The target is a DUF1573 domain-containing protein from the Bacteroidota/Chlorobiota group, and the sequence used here may represent a single domain of it.

Target sequence: MIRFSMLLAALILGFSASSAQSVMNVPEAQDWGTIRLPKELYVEAEVPIKNDAKSGMLKILEVKPGCGCTKTDPDKTELQPGETAKVKIRLNLTSSQGGPQVKTVTIRALHNVDTIVKIVYLKVNLERVLTIGPSTFVSFNDAAVGAESVSIVTIENPSALPVTVNKLTVDGDIKADLVDGSVIAPHSKKEVRISLTPTKPGQIYGSVKFTASGNGADEEFLLPAYGTVTKVASK

The binder is a helical minibinder of 79 residues.

Starting sequence: SEERLEIMYFPLYDYLEQLEQEFVETGGEYVEEIMNEVNSMITIAVAFGDPEHEDHEDLLEKLLEFAEELEEAYQQQQQ

A model of the two together, with the target as the first chain:
Amino acid sequence: MIRFSMLLAALILGFSASSAQSVMNVPEAQDWGTIRLPKELYVEAEVPIKNDAKSGMLKILEVKPGCGCTKTDPDKTELQPGETAKVKIRLNLTSSQGGPQVKTVTIRALHNVDTIVKIVYLKVNLERVLTIGPSTFVSFNDAAVGAESVSIVTIENPSALPVTVNKLTVDGDIKADLVDGSVIAPHSKKEVRISLTPTKPGQIYGSVKFTASGNGADEEFLLPAYGTVTKVASK
Amino acid sequence: SEERLEIMYFPLYDYLEQLEQEFVETGGEYVEEIMNEVNSMITIAVAFGDPEHEDHEDLLEKLLEFAEELEEAYQQQQQ
Repeated sequence: MIRFSMLLAALILGFSASSAQSVMNVPEAQDWGTIRLPKELYVEAEVPIKNDAKSGMLKILEVKPGCGCTKTDPDKTELQPGETAKVKIRLNLTSSQGGPQVKTVTIRALHNVDTIVKIVYLKVNLERVLTIGPSTFVSFNDAAVGAESVSIVTIENPSALPVTVNKLTVDGDIKADLVDGSVIAPHSKKEVRISLTPTKPGQIYGSVKFTASGNGADEEFLLPAYGTVTKVASK
Repeated sequence: SEERLEIMYFPLYDYLEQLEQEFVETGGEYVEEIMNEVNSMITIAVAFGDPEHEDHEDLLEKLLEFAEELEEAYQQQQQ
């Protein structure tokens, strides 16, 4: 009886001796889970960077956010064994983003003569009343004075309950065929036609804003619109 | 305004990543459509961006690099 237990313990220890010793210890991921869109339009966290080596300094060479994330400088860049640096990472969001977001931060450091590169995955799932695609902005590039330019966005209701569009505001010299009080049926999509018929050359900024109500939520959406008017229609 | 710059750069980064993923997943089936979207984003970044903003050069470099990849794929499909 006791001899079998001791043999099992020895086998477990033998299998646990795996040990490519990690020199730089960082989280594999920072996951904010499923959240509603924050009012400040970002999430942030402190990411620890630890020197797990038994000897030798770890020098942080670069913390590079992908995809429009921002960071502070590490609070220290030269780490003796056992020391930890902290970097604040901010994942920036827009008022029209929804669903799963996955971004990366790449950390490069030097230990003795070895360069070490690790990736921290930044994850959040944005639970929204509607999802908007293909993008969260509207563009009218190389538009012509006197001619209509059109851009399409798709609004999807992923829920089993109807969603109502309220407080629709269209700013700038654009039009949208989205109607205040419109209802997006459960599990349904709606194409929104957004158009510009410019009266002068130049750059035109606009926006489509609305509140979507349904499934126990009341959420704001902002779609910025960017028009470049470089042509005049013939005649 | 600085508010317009924030709401411009972040959606462009997000859409660029989405298009890069779509290009790979579809095996270049929609290369011309993706090229049009990337050229549109380059136009927005140039026309409305601020060259001194920390994201301006990085975003533009990423857009232009992807545009070159798409152009090469498009040329191959025209053979």

The site spans strands and loops of the target. Its strands present Tyr205, Pro224 and Tyr226 among the polar residues Ser139, Asn141, Gln203 and Thr228, while its loops supply Cys67, Gly68 and the stretch from Pro134 to Phe137. The starting binder meets this surface with helices 1 and 2.

All structures and changes in binding described here come from computation, not experiment. Each variant is built on and compared with the working design, the best one so far.

## Variant 1: M8L and F10D

In helix 1, Met8 rests against the target's Tyr226, and Phe10 against its Asn92. With M8L and F10D, predicted binding is much weaker, and no reliable pose emerges. Leucine is shorter than methionine, and aspartate replaces a ring with a charge, so either could cost packing.

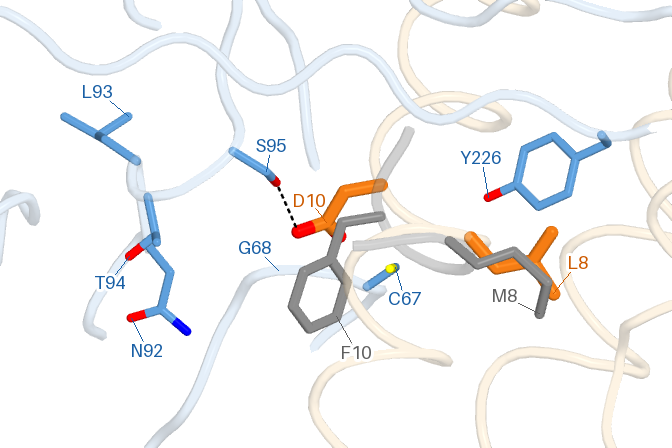
M8L and F10D near the target's Asn92 and Tyr226, with old side chains in gray, new ones in orange and target residues in blue. These views use one predicted model apiece and draw its polar contacts as dashes; the text counts only contacts that most of the models share.

## Variant 2: I7F and F48S

I7F enlarges a helix 1 residue touching the target's Pro224. F48S alters helix 2, where Phe48 lies against the target's Gln203, Ile204 and Tyr226. The pair is predicted to weaken binding greatly, leaving the pose uncertain. Serine is probably too small to cover the same surface, though Phe7 may contribute.

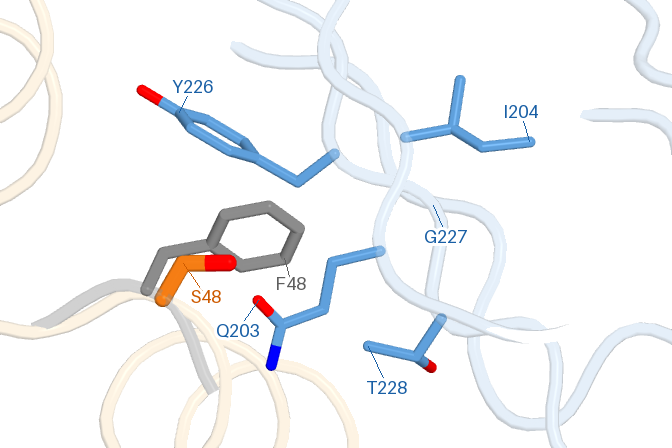
F48S overlaid on the working design's pose, beside the target's Gln203, Ile204 and Tyr226.

## Variant 3: Y15A and F48K

Tyr15, in helix 1, covers the target's Pro134, Ser135 and Phe137. Y15A is combined with F48K, at the contact around the target's Tyr226. Predicted binding is far weaker, and the binder cannot be placed with confidence. Removing an aromatic ring from each helix plausibly strips away too much nonpolar contact.

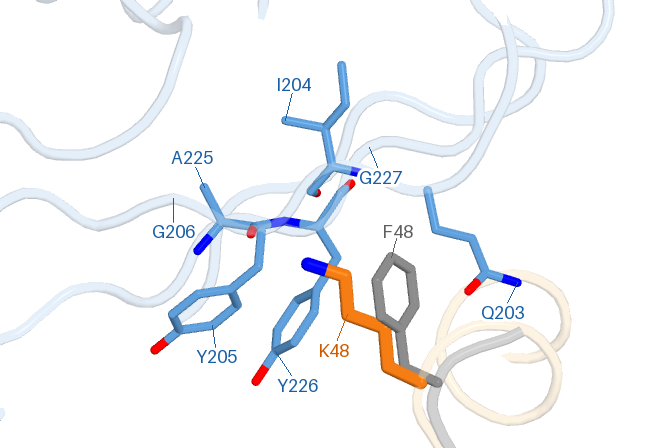
F48K overlaid on the working design's pose, near the target's Gln203, Ile204 and Tyr226.

## Variant 4: I7L and P11N

I7L and P11N change helix 1 residues that touch the target's Pro224 and Thr94, respectively. Together they are predicted to weaken binding sharply. With no dependable pose, the contacts cannot explain the loss or assign it to either mutation.

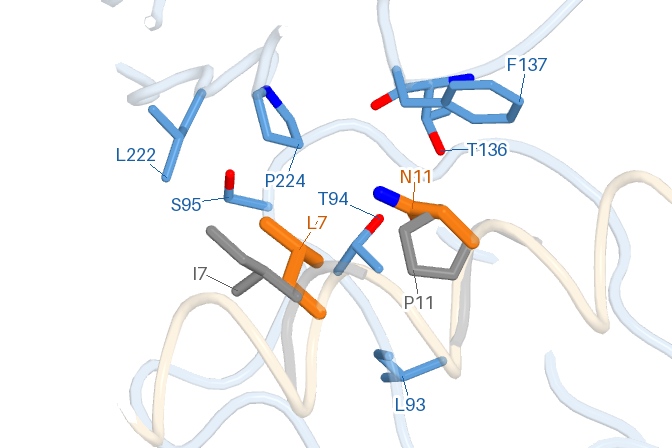
I7L and P11N overlaid on the working design's pose, near the target's Thr94, Phe137 and Pro224.

## Variant 5: R4K and Y15F

R4K shortens the helix 1 side chain lying against the target's Tyr205, and Y15F removes a hydroxyl beside its Pro134, Ser135 and Phe137. Predicted binding is much weaker, with no settled pose. Arginine's flat guanidinium group or tyrosine's hydroxyl may matter in ways that the packing contacts do not reveal.

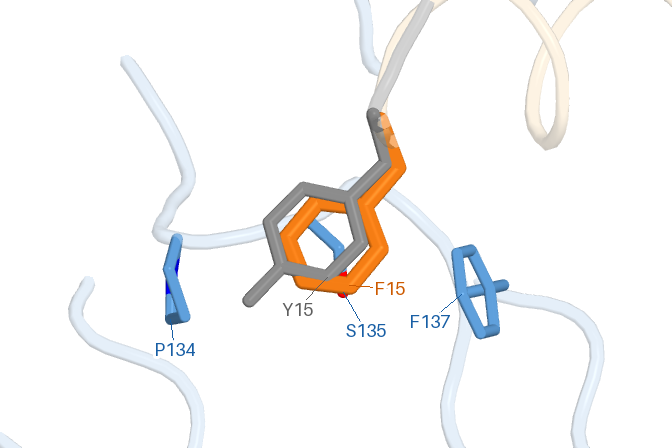
Y15F overlaid on the working design's pose, by the target's Pro134, Ser135 and Phe137.

## Variant 6: M8Q and N39R

M8Q puts an amide at the contact with the target's Tyr226, while N39R changes a helix 2 residue with no steady partner. The result is far weaker predicted binding and an unresolved pose. Losing methionine's fit against the ring is a likely cause, although the added charge cannot be excluded.

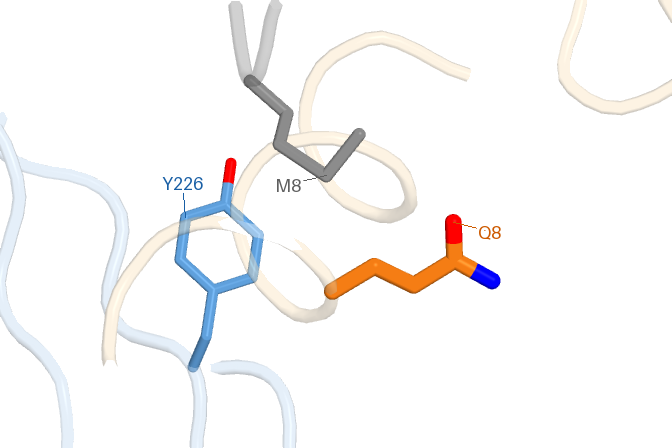
M8Q overlaid on the working design's pose, next to the target's Tyr226.

## Variant 7: R4F and I7F

R4F and I7F place rings where the binder touches the target's Tyr205 and Pro224. They are predicted to weaken binding substantially. Phe4 still meets the target's Tyr205, but Phe7 contacts its Leu222 and the pose shifts. Binder Asp14 gains a hydrogen bond to target Ser95, while binder Thr43 loses target Thr228. The rings may displace the binder from a better fit.

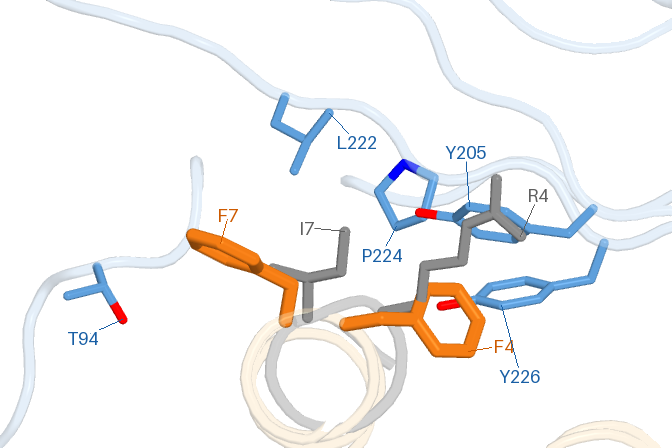
R4F and I7F among the target's Tyr205, Leu222 and Pro224.

## Variant 8: M8P and Y15F

M8P replaces the methionine on the target's Tyr226, and Y15F alters the ring beside its Phe137. Predicted binding is again much weaker, and no trustworthy pose is found. Proline could distort helix 1 as well as shorten the side chain, but its effect cannot be separated from that of Y15F.

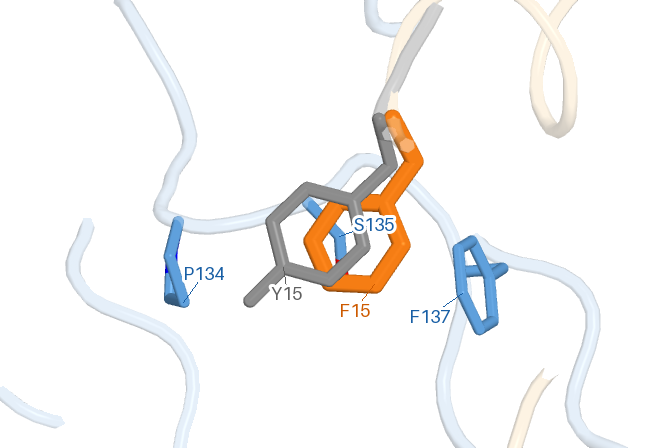
Y15F overlaid on the working design's pose, against the target's Pro134, Ser135 and Phe137.

## Variant 9: L12F and A47P

L12F enlarges a helix 1 contact with the target's Phe137. A47P changes a helix 2 residue that touches the target's Gln203 and forms a backbone hydrogen bond with it. Predicted binding is weaker. Phe12 adds a contact with target Tyr226, but Pro47 keeps only the packing, and binder Tyr13 loses target Gly68. Proline's constrained backbone may explain the missing hydrogen bond.

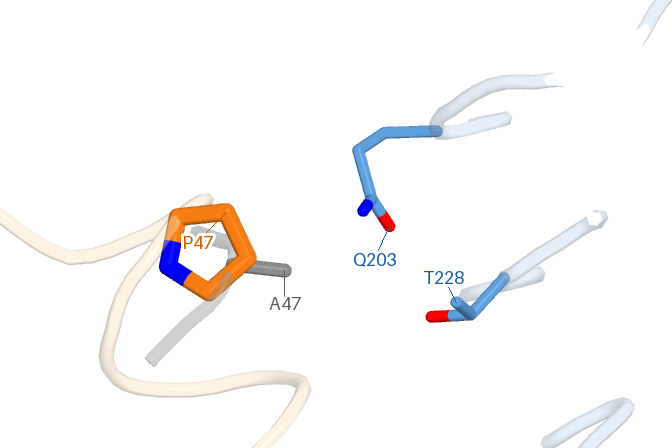
A47P beside the target's Gln203 and Thr228.

## Variant 10: L12F and S40K

L12F, at the target's Phe137, is now paired with S40K in helix 2, where Ser40 hydrogen-bonds to the target's Ser139 and Asn141. Predicted binding is essentially unchanged, so the working design is retained. Phe12 stays on target Phe137, Lys40 only grazes the serine's partners, and binder Tyr13 again loses target Gly68. Unless opposing effects cancel, both positions seem tolerant, which points toward A47P in the previous loss.

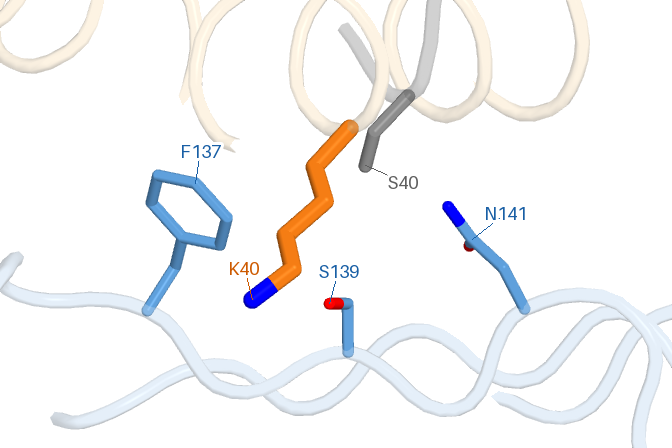
S40K near the target's Phe137, Ser139 and Asn141.

## Variant 11: N39D and F48L

N39D adds a charge at a position without steady contacts, and F48L trims the side chain on the target's Gln203, Ile204 and Tyr226. This combination is predicted to weaken binding severely, and its placement is uncertain. Leucine remains hydrophobic, so the flat shape of Phe48 may be what counts.

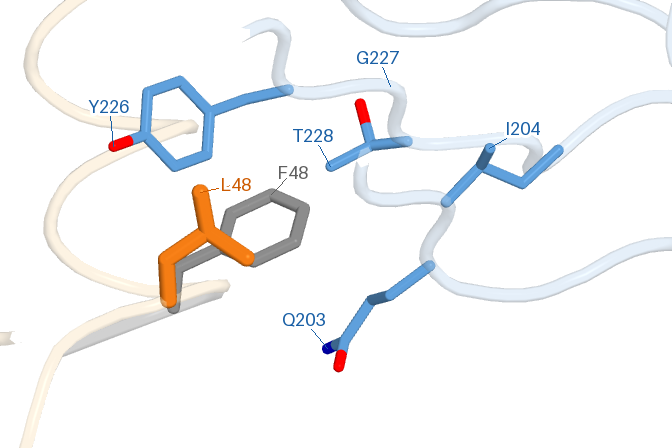
F48L overlaid on the working design's pose, by the target's Gln203, Ile204 and Tyr226.

## Variant 12: A47Q and F48N

A47Q and F48N put amides at neighboring binder positions that both touch the target's Gln203. Predicted binding is far weaker, with no convincing pose. Glutamine may crowd the space that alanine occupies, and asparagine probably cannot replace the ring's packing.

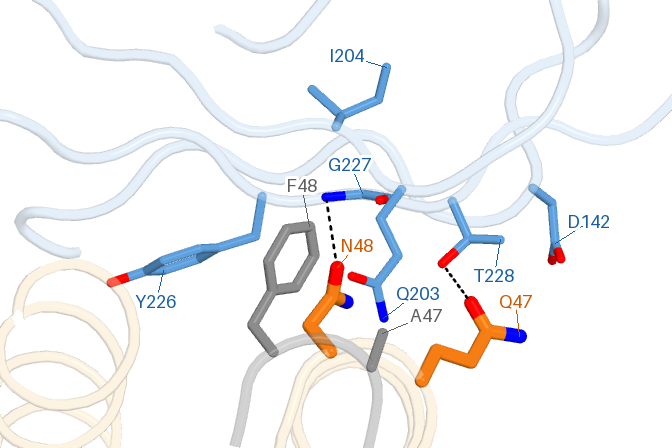
A47Q and F48N near the target's Gln203, Ile204 and Tyr226.

## Variant 13: Q18Y and F48Y

Gln18, in helix 1, hydrogen-bonds to the backbone of the target's Pro134. Q18Y replaces it, while F48Y adds a hydroxyl near the target's Ile204 and Tyr226. Much weaker binding is predicted, and the pose is undetermined. The hydroxyl may not fit, or losing the glutamine's bond may be costly.

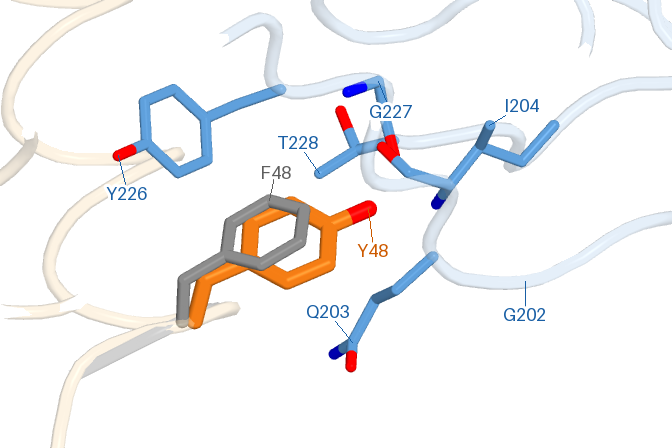
F48Y overlaid on the working design's pose, near the target's Gln203, Ile204 and Gly227.

## Variant 14: E17I and F48L

Glu17, in helix 1, touches the target's Cys67 and forms a salt bridge with its Lys103. E17I accompanies F48L, at the target's Tyr226. The pair is predicted to weaken binding greatly and yields no reliable pose. Isoleucine cannot form the salt bridge, but F48L, shared with variant 11, might suffice to explain the loss.

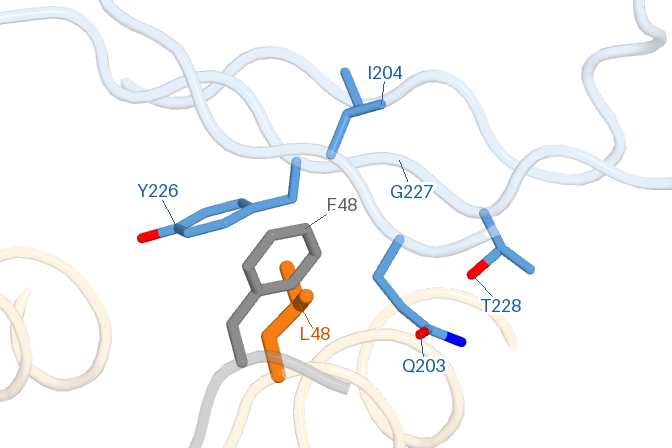
F48L beside the target's Gln203, Ile204 and Tyr226.

## Variant 15: E2Q and D55F

E2Q in helix 1 and D55F in helix 3 each remove a negative charge from a position with no steady target contact. Predicted binding is stronger, and both mutations enter the working design. Gln2 still has no partner, whereas Phe55 lies against the target's Thr70. Extending the interface to helix 3 is a plausible reason, though neither mutation is tested alone.

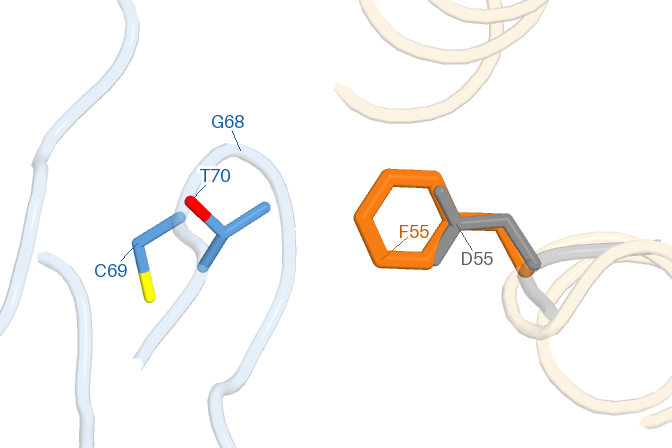
D55F beside the target's Gly68, Cys69 and Thr70.

## Variant 16: Y15F and Q18M

In the updated working design, Gln18 hydrogen-bonds to the target's Gln97 as well as its Pro134 backbone. Q18M is combined with Y15F, beside the target's Phe137. Predicted binding is much weaker, and the binder has no clear placement. Methionine cannot reproduce those bonds, but Y15F also recurs in large losses with different partners.

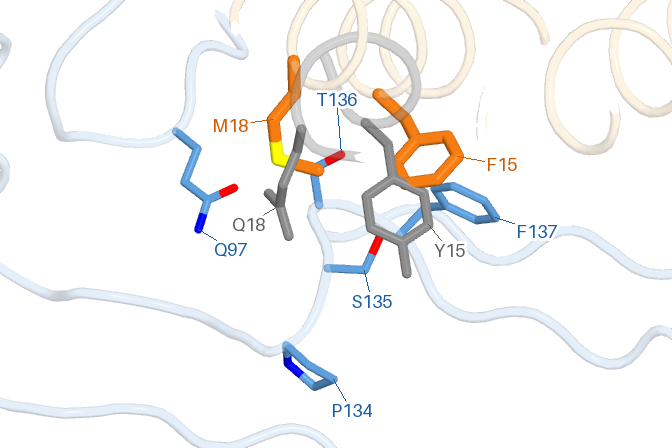
Y15F and Q18M near the target's Gln97, Pro134 and Phe137.

## Variant 17: E17M and I44L

E17M removes the charge paired with the target's Lys103. I44L moves the branch point of a helix 2 side chain touching the target's Phe137 and Tyr226. These mutations are predicted to weaken binding drastically, leaving the pose in doubt. Either the lost salt bridge or a poorer fit against the rings could be responsible.

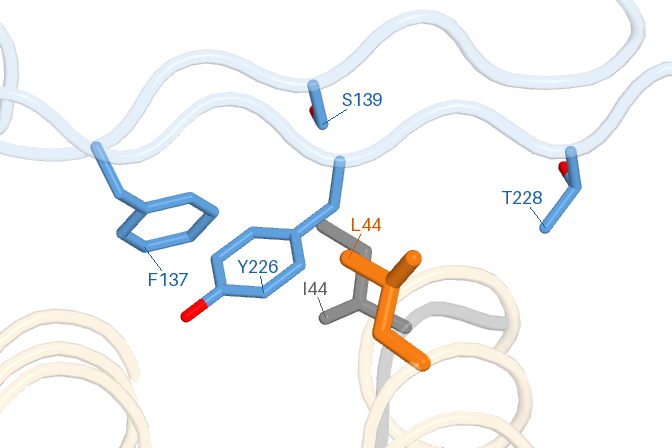
I44L among the target's Phe137, Ser139 and Tyr226.

## Variant 18: P11N and V31A

P11N replaces a proline that now touches the target's Phe137, and V31A shortens a helix 2 residue without steady contacts. The pair is predicted to strengthen binding, and both are kept. Asn11 stays against target Phe137 and hydrogen-bonds to target Thr136, although binder Glu17 loses target Cys67. The new bond and a more regular helix may help, but V31A could contribute. P11N also appears in the much weaker prediction for variant 4, so its value may depend on the accompanying mutations.

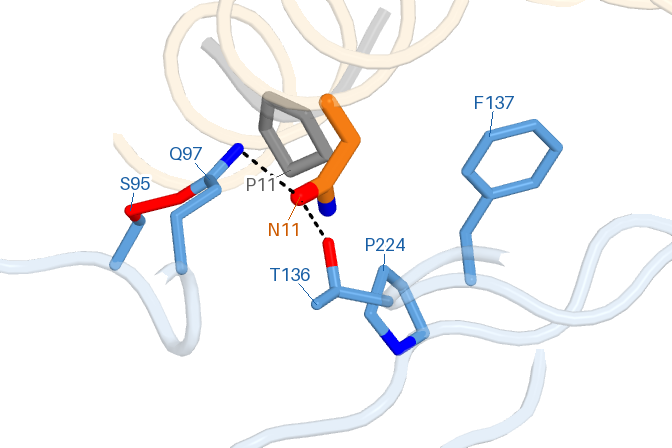
P11N beside the target's Thr136 and Phe137.

## The resulting design

The best design overall is variant 18, which carries E2Q, P11N, V31A and D55F. Its modelled interface is confident, and its predicted binding is much stronger than that of the starting design.

Final sequence: SQERLEIMYFNLYDYLEQLEQEFVETGGEYAEEIMNEVNSMITIAVAFGDPEHEFHEDLLEKLLEFAEELEEAYQQQQQ

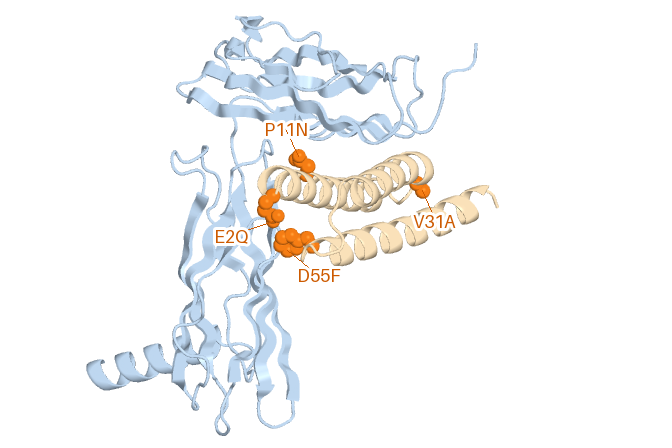
The final complex, with the target in pale blue, the binder in pale orange and side chains that differ from the start as orange spheres.

The predictions favor close, largely nonpolar packing around the target's Phe137 and Tyr226. Binder Leu12, Tyr15, Met41 and Ile44 gather around the first ring, and Met8, Ile44 and Phe48 around the second. Although mutations always come in pairs, the pattern supports keeping methionine at 8, tyrosine at 15 and phenylalanine at 48: every variant replacing one has much weaker predicted binding, even when the substitution is conservative.

Around this core, the predictions favor binder Asn11 bonding to target Thr136, binder Gln18 bonding to the backbone of target Pro134, and a phenylalanine at 55, which finally rests on the target's Gly66 and Cys67. Binder Arg4, Glu17 and Ala47 are best retained, although the final model lacks the Glu17 salt bridge. Positions 12 and 40 appear more forgiving. The changes to avoid are paired bulky rings at 4 and 7, proline at 8 or 47, and any reshaping of the side chains at 8, 15 and 48.